# Nanobody substitutions at a staphylococcal helix-turn-helix protein

How can a binder cover nonpolar side chains while also satisfying the charges and exposed backbone that lie among them? Burying hydrocarbon is generally favorable, but a polar group stripped of water needs a new partner. The site considered here, on a SarA/SarZ/Rot-like helix-turn-helix transcriptional regulator from Staphylococcus, poses both demands.

The target sequence is: MLTYQQRTTLGGVAMSEAINQLITTECQLSQIKHWLKATHQMNMEEFIILYKIHSVEKMSGKELRDTLHYEMKWNTSKIDVLIRKLYKKGLIAKQRSETDERQVFYLLDEGTA

The starting binder, a 120-residue nanobody, is: QGQLVESGGGLVQPGGSLRLSCADAGDTFSIYIMAWYRQAPGKERELVARILPVGLTKYADFVKGRFTISRDNAKSTLYLQMNSLKPEDTAMYYCARINPREGGKRYYYWGQGTRVTVSA

A model of the two together, with the target as the first chain:
Amino acid sequence: MLTYQQRTTLGGVAMSEAINQLITTECQLSQIKHWLKATHQMNMEEFIILYKIHSVEKMSGKELRDTLHYEMKWNTSKIDVLIRKLYKKGLIAKQRSETDERQVFYLLDEGTA
Amino acid sequence: QGQLVESGGGLVQPGGSLRLSCADAGDTFSIYIMAWYRQAPGKERELVARILPVGLTKYADFVKGRFTISRDNAKSTLYLQMNSLKPEDTAMYYCARINPREGGKRYYYWGQGTRVTVSA
């Protein structure tokens, strides 16, 4: 059975290690964000959206907004701005539903030109 | 505003290999999606592979692991390593750069193409 000092010391070391890991992760993210901007003229939020669409054939706007709101706590207006930026850059395409003109799908690949 | 210049095409026997290159004279190569398309006589131009600015790739189903797309941002050059070539791979191969949209349409900037012929 651990003594009071051993339990306190072990808990303190674990908390300190967890804080150090968080700071290390934040430093790595800062470096990645810098690299994305300097090399690709892209921020991390744009990259996240691009990657999610890349991982599937196509993704509805509703699905994309719901997923990012849940995972990242981004509001709809932020998500729509980011989508519009990617679209204007040519990094994504969109396709309207033939049965519901209000439903938009986002995809990376276009048909043949 | 550079031209895209493909090279590396040629005549090869079935099972052979070729490496296509596409040099982009522009100074912003690293921000674009780059792609290889091909067009056989009487057929529509079709995607072979594309690579995002951050290096994520996608291949057409017919590639089946035989081709590898890559990019060297420092040299502004796109590559396609083609292995285990088949007669059905015979086509004109085009490098494409996907530019920012103008007027709502995705703007493709195409090279002149390099011919690949696979025959005994």

All interfaces here are generated by a model, and their effects on binding are predicted, not measured. Numbering runs sequentially along each chain, without an antibody scheme.

Of the nanobody's three binding loops, CDR1 touches target Gln41 and Leu91, CDR2 lies against helices and reaches target Asp109, and CDR3 meets the stretches around target Gly90 and Glu110. Each mutant is made from, and compared with, the best design so far, called the template. Substitutions are always in the binder.

Mutant 1. Thr57→Lys/Arg101→Leu changes a CDR2 threonine that grazes target His54 and a CDR3 arginine with no consistent partner. The pair is predicted to impair binding severely. No reliable complex emerges, and the sparse original contacts do not explain why.

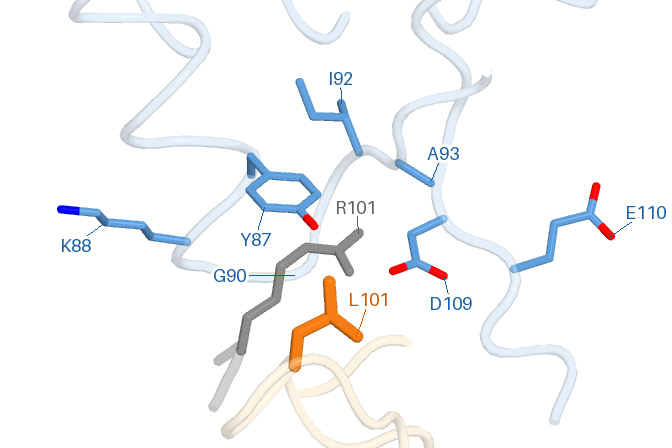
Arg101→Leu is shown near target Tyr87, Lys88 and Glu110, with the old side chain gray, the new one orange and target residues blue. The close-ups each come from a single predicted structure, whose polar contacts are dashed; some don't hold up in repeat predictions, and the text doesn't count them.

Mutant 2. Arg101→Asn replaces the same unengaged arginine on its own. This mutant ranks higher and becomes the template. Asn101 only brushes target Lys88, so the benefit may come from removing a positive charge near that lysine.

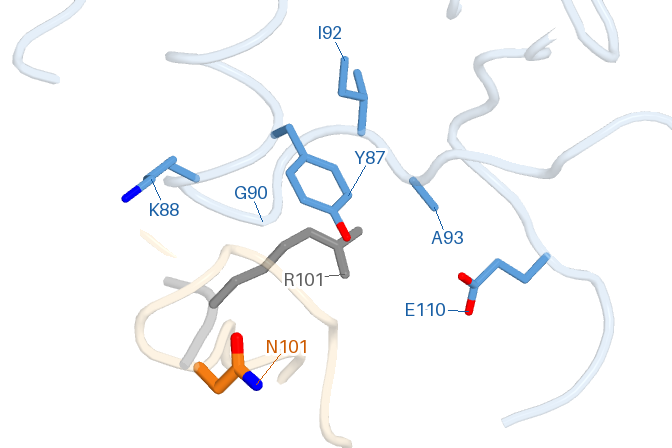
Arg101→Asn is shown with target Tyr87, Lys88 and Gly90.

Mutant 3. Arg50→Leu/Pro53→Met alters CDR2, where the arginine hydrogen-bonds to target His54 and forms a salt bridge with Asp109, and the proline rests on target Leu91. The result is a much poorer predicted binder, with no dependable placement. Losing either the charge pair or proline's rigidity could be responsible.

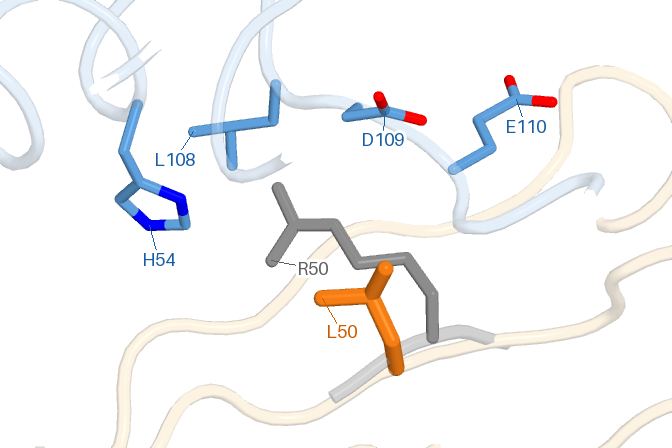
Arg50→Leu appears beside target His54, Leu108 and Asp109.

Mutant 4. Pro100→Tyr/Lys105→Tyr replaces a CDR3 proline lying against target Lys89 and Gly90 and a lysine skimming target Tyr87. It ranks far lower. Its position on the target is uncertain; perhaps the loop cannot accommodate two more rings and keep its shape.

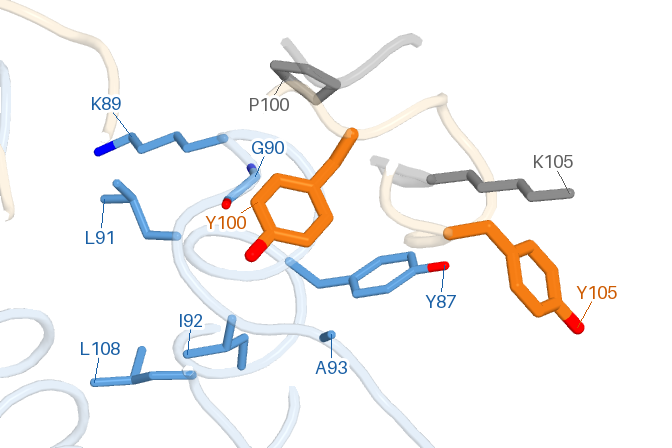
Pro100→Tyr/Lys105→Tyr is laid onto the template's pose near target Tyr87, Lys89 and Gly90.

Mutant 5. Arg50→Asn changes only the partner of target His54 and Asp109. This is predicted to diminish binding. Asn50 scarcely reaches Asp109, and binder Lys58 also loses its salt bridge there. New contacts from binder Tyr37, Leu47 and Thr57 apparently cannot make up for the charge pairing.

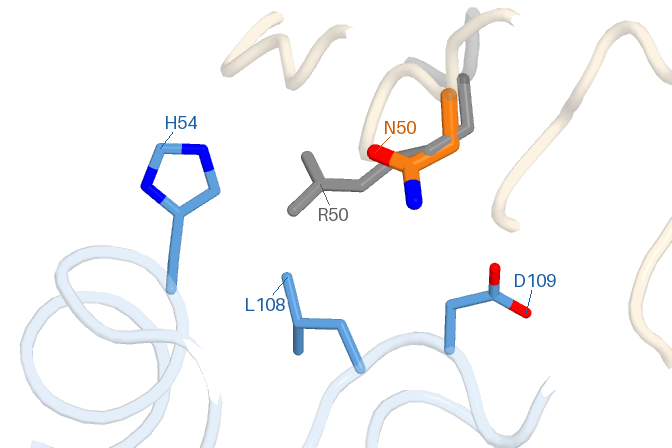
Arg50→Asn is drawn with target His54, Leu108 and Asp109.

Mutant 6. Tyr32→Arg/Gly103→Thr exchanges a CDR1 tyrosine without a lasting contact and a CDR3 glycine that grazes target Tyr87. The pair is predicted to improve binding and is carried forward. Arg32 lightly touches target Lys89, and Thr103 brushes target Tyr87 and Lys88. Binder Ser30 gains hydrogen bonds to target Thr39 and His40, and binder Ile31 settles against His40. The gain may therefore be indirect, and neither substitution can be credited alone.

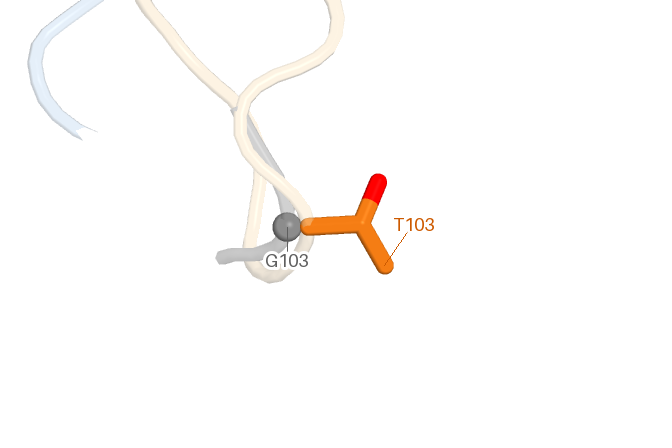
Gly103→Thr is shown with no target residue close enough to draw.

Mutant 7. Gly104→Asp/Arg106→Met alters CDR3. The glycine skims target Tyr87, Lys88 and Gly90. The arginine hydrogen-bonds to the target backbone at Gly90, Leu91 and Leu108, lies against Ile92 and Ala93, and pairs with Glu110. This mutant ranks far lower. Met106 keeps nonpolar contact but loses the polar network, a loss that probably outweighs Asp104's new hydrogen bonds to target Tyr87.

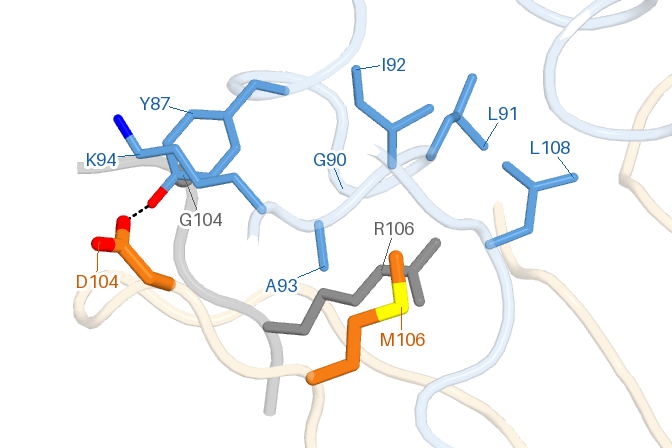
Gly104→Asp/Arg106→Met appears with target Tyr87, Leu91, Ile92 and Lys94.

Mutant 8. Ile33→Asn/Leu52→Asn puts amides where CDR1 meets target Leu91 and CDR2 meets target Leu50 and Leu108. It is predicted to diminish binding greatly. No convincing arrangement is found, plausibly because leucines offer polar side chains little in return for lost water, though the two effects are not separated.

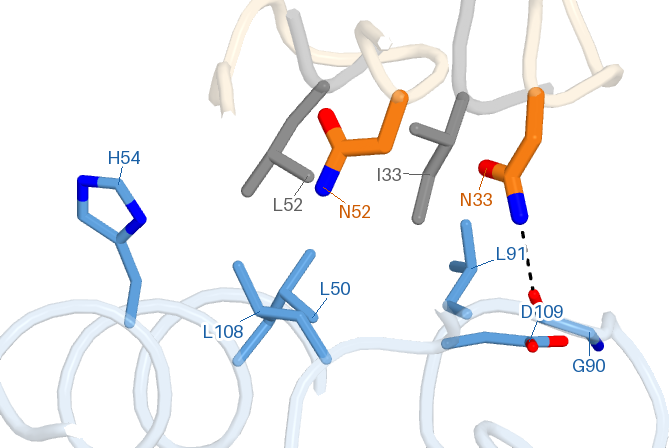
Ile33→Asn/Leu52→Asn is shown among target Leu50, Leu91 and Leu108.

Mutant 9. Leu56→Lys/Arg106→Lys replaces the CDR2 leucine against target Tyr51 and His54 and the arginine that bonds to the target backbone. A much poorer predicted binder results, without a trustworthy pose. Lysine keeps the charge at 106 but lacks arginine's broad array of hydrogen-bond donors, and at 56 it may suit the aromatic surface poorly.

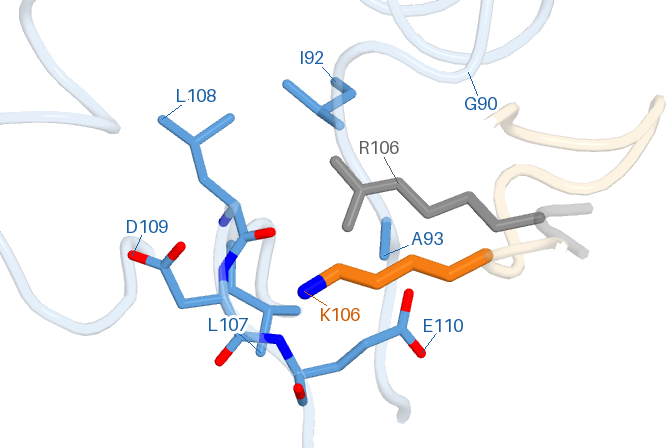
Arg106→Lys is overlaid on the template's pose beside target Gly90, Leu108 and Glu110.

Mutant 10. Val54→Thr/Tyr107→Ala changes a CDR2 valine nestled among target His40, Met42 and Phe47 and a CDR3 tyrosine with no persistent target contact. It ranks far below the template and cannot be placed reliably. Threonine may bury an unsatisfied hydroxyl, or the tyrosine may have supported its own loop.

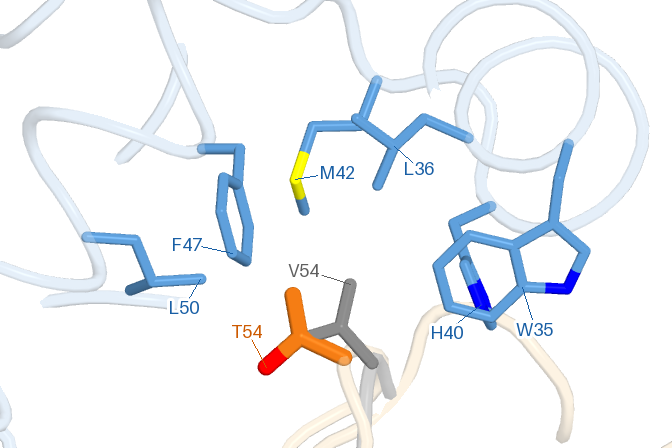
Val54→Thr is laid onto the template's pose among target Trp35, His40, Met42 and Phe47.

Mutant 11. Leu52→Val/Arg106→Met shortens the side chain covering target Leu50 and Leu108 and replaces the partner of target Glu110. Together they are predicted to impair binding sharply. Val52 hardly reaches either leucine, and Met106 makes only nonpolar contacts, suggesting that both loops loosen.

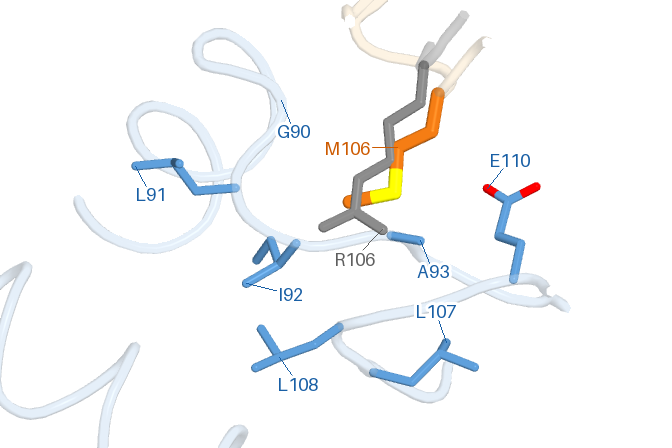
Arg106→Met is drawn against target Leu91, Ile92 and Ala93.

Mutant 12. Ile31→Leu/Arg106→Met combines the same methionine with a change to the CDR1 residue touching target His40 and Gln41. The mutant ranks lower. Leu31 only grazes target Gln41 and Leu91, the polar network at 106 is again absent, and binder Arg50 loses its salt bridge. The milder decline hints that the accompanying substitutions in mutants 7 and 11 carry costs of their own.

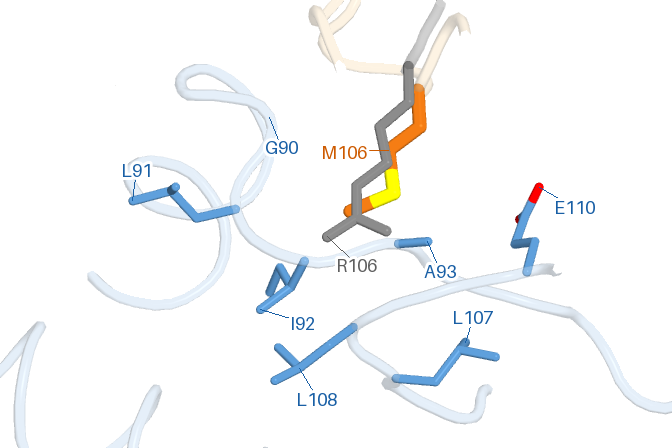
Arg106→Met appears with target Gly90, Leu108 and Glu110.

Mutant 13. Ile33→Asn/Ile98→Val alters the CDR1 contact with target Leu91 and a CDR3 residue just touching target Gly90. The pair is predicted to boost binding, giving a new template. Asn33 stays against Leu91 and adds a hydrogen bond to its backbone, while Val98 remains peripheral. Binder Arg50 and Lys105 gain contacts, although those gained by Ser30 and Ile31 in mutant 6 disappear. The new bond may help, but its effect is not isolated. In hindsight, Leu52→Asn looks the likelier liability in mutant 8.

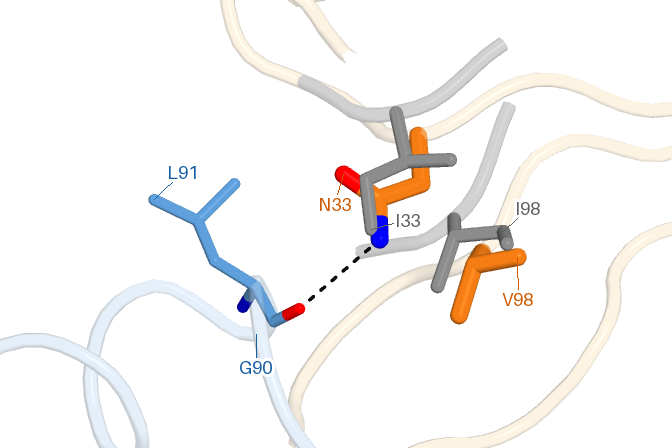
Ile33→Asn/Ile98→Val is shown beside target Gly90 and Leu91.

Mutant 14. Arg50→Glu/Arg106→Tyr replaces the arginines paired with target Asp109 and Glu110. This is a far poorer predicted binder, with no well-defined complex. Both positive charges are gone, and Glu50 probably repels the acidic target loop.

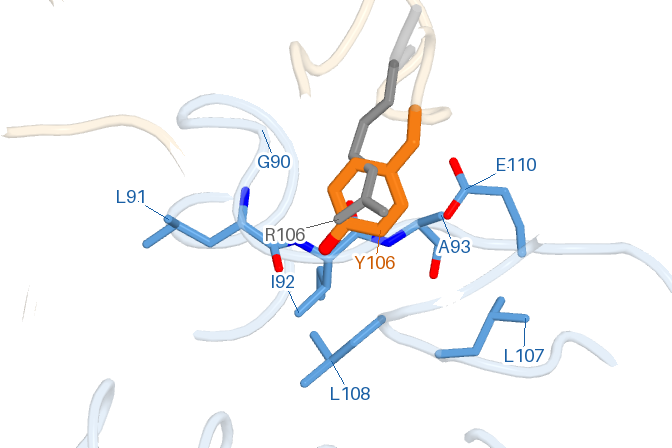
Arg106→Tyr is superimposed on the template's pose near target Gly90, Ile92 and Glu110.

Mutant 15. Arg50→Tyr puts a ring where arginine contacts target His54, Leu108 and Asp109. It ranks much lower. Tyr50 lies against Leu108 and Asp109 and hydrogen-bonds to the Leu108 backbone, but the salt bridges from binder positions 50 and 58 vanish. As with asparagine, charge seems to be what is missing. Binder Lys105 and Arg106 also lose hydrogen bonding, which may deepen the decline.

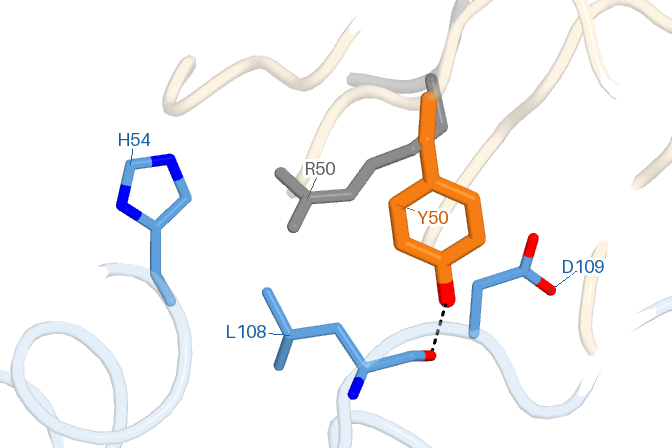
Arg50→Tyr is shown with target His54, Leu108 and Asp109.

Mutant 16. Leu56→Ile/Tyr108→Ile changes the leucine on target Tyr51 and His54 and the CDR3 tyrosine hydrogen-bonded to target Glu110. The combination is predicted to diminish binding greatly. Ile56 keeps the same neighbors and Ile108 meets target Gly111, but the nanobody shifts and its Arg50 loses target His54 and Asp109. That rearrangement, along with the lost tyrosine bond, probably accounts for the cost.

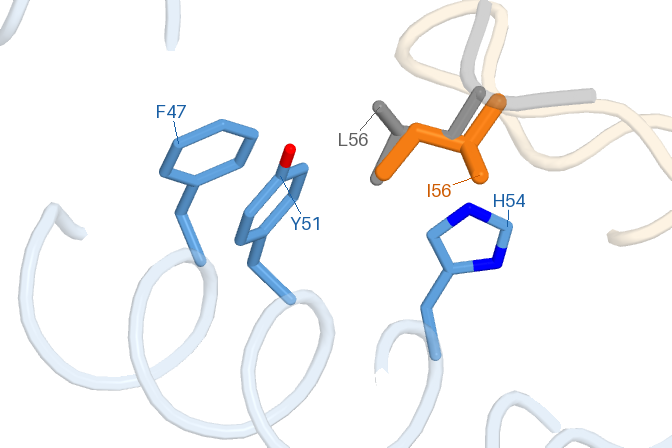
Leu56→Ile appears beside target Phe47, Tyr51 and His54.

Mutant 17. Pro53→Gln replaces only the CDR2 proline resting on target Leu91. The mutant ranks far lower. Gln53 keeps that contact and adds hydrogen bonds to target His40, while binder Arg106 loses its bond to Leu91. These contacts hardly explain so large a drop. Proline may hold the loop in shape, which would also fit mutant 3.

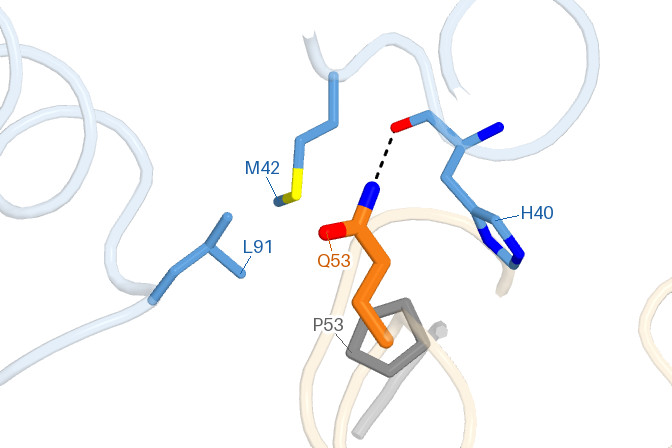
Pro53→Gln is drawn with target His40, Met42 and Leu91.

Mutant 18. Glu102→Pro/Tyr108→Phe changes a CDR3 glutamate whose backbone bonds to target Lys88 and the tyrosine bonded to target Glu110. It is a poorer predicted binder. Both hydrogen bonds give way to glancing contacts. Phenylalanine's missing hydroxyl and proline's constraint on the backbone could each contribute.

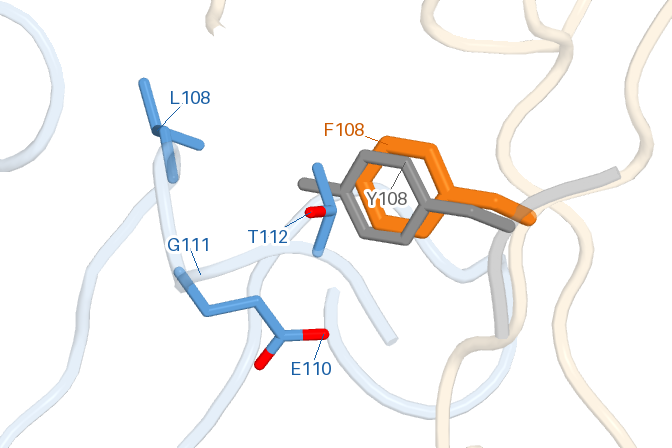
Tyr108→Phe is shown near target Glu110, Gly111 and Thr112.

Mutant 19. Arg50→Tyr/Arg106→Thr puts neutral side chains in place of the arginines paired with target Asp109 and Glu110. This is predicted to impair binding severely. No credible pose results, consistent with the acidic loop needing positive partners.

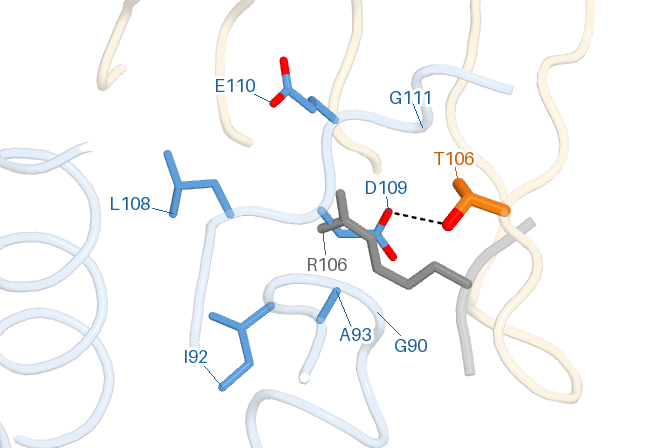
Arg106→Thr is laid onto the template's pose near target Gly90, Asp109 and Glu110.

The best design overall is mutant 13, which carries Tyr32→Arg/Ile33→Asn/Ile98→Val/Arg101→Asn/Gly103→Thr. It ranks far higher than the starting nanobody, and its interface is predicted with confidence.

Its sequence is: QGQLVESGGGLVQPGGSLRLSCADAGDTFSIRNMAWYRQAPGKERELVARILPVGLTKYADFVKGRFTISRDNAKSTLYLQMNSLKPEDTAMYYCARVNPNETGKRYYYWGQGTRVTVSA

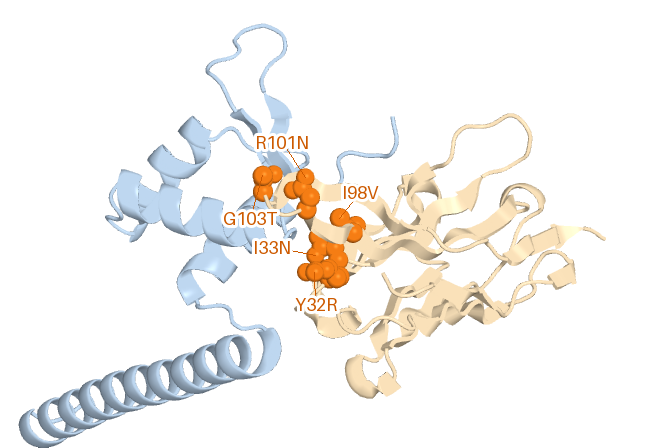
The final complex has the target in pale blue, the binder in pale orange and side chains that differ from the start as orange spheres.

Against this target, the predictions favor long, positive side chains facing the acidic loop. Binder Arg50 and Lys58 pair with target Asp109, while binder Arg106 pairs with target Glu110 and satisfies nearby backbone. The evidence is most direct for Arg50, since Arg106 is only ever changed alongside another residue. A hydrogen-bonding tyrosine at binder position 108 also appears useful.

Beside this polar network, the predictions favor a nonpolar CDR2. Binder Leu52 covers target Leu50 and Leu108, binder Val54 fits among target Trp35, His40, Met42 and Phe47, and binder Leu56 lies against target Tyr51 and His54, although these preferences rest on paired substitutions. Proline is favored at binder position 53, and asparagine is accommodated at 33, where it can reach the backbone of target Leu91.

The predicted gains come mostly from positions with little direct contact. The changes to avoid are neutralizing or reversing the two anchoring arginines, replacing Pro53, and shortening the nonpolar CDR2 side chains or making them polar. In these models, a new hydrogen bond does not repay the loss of a salt bridge or of that proline.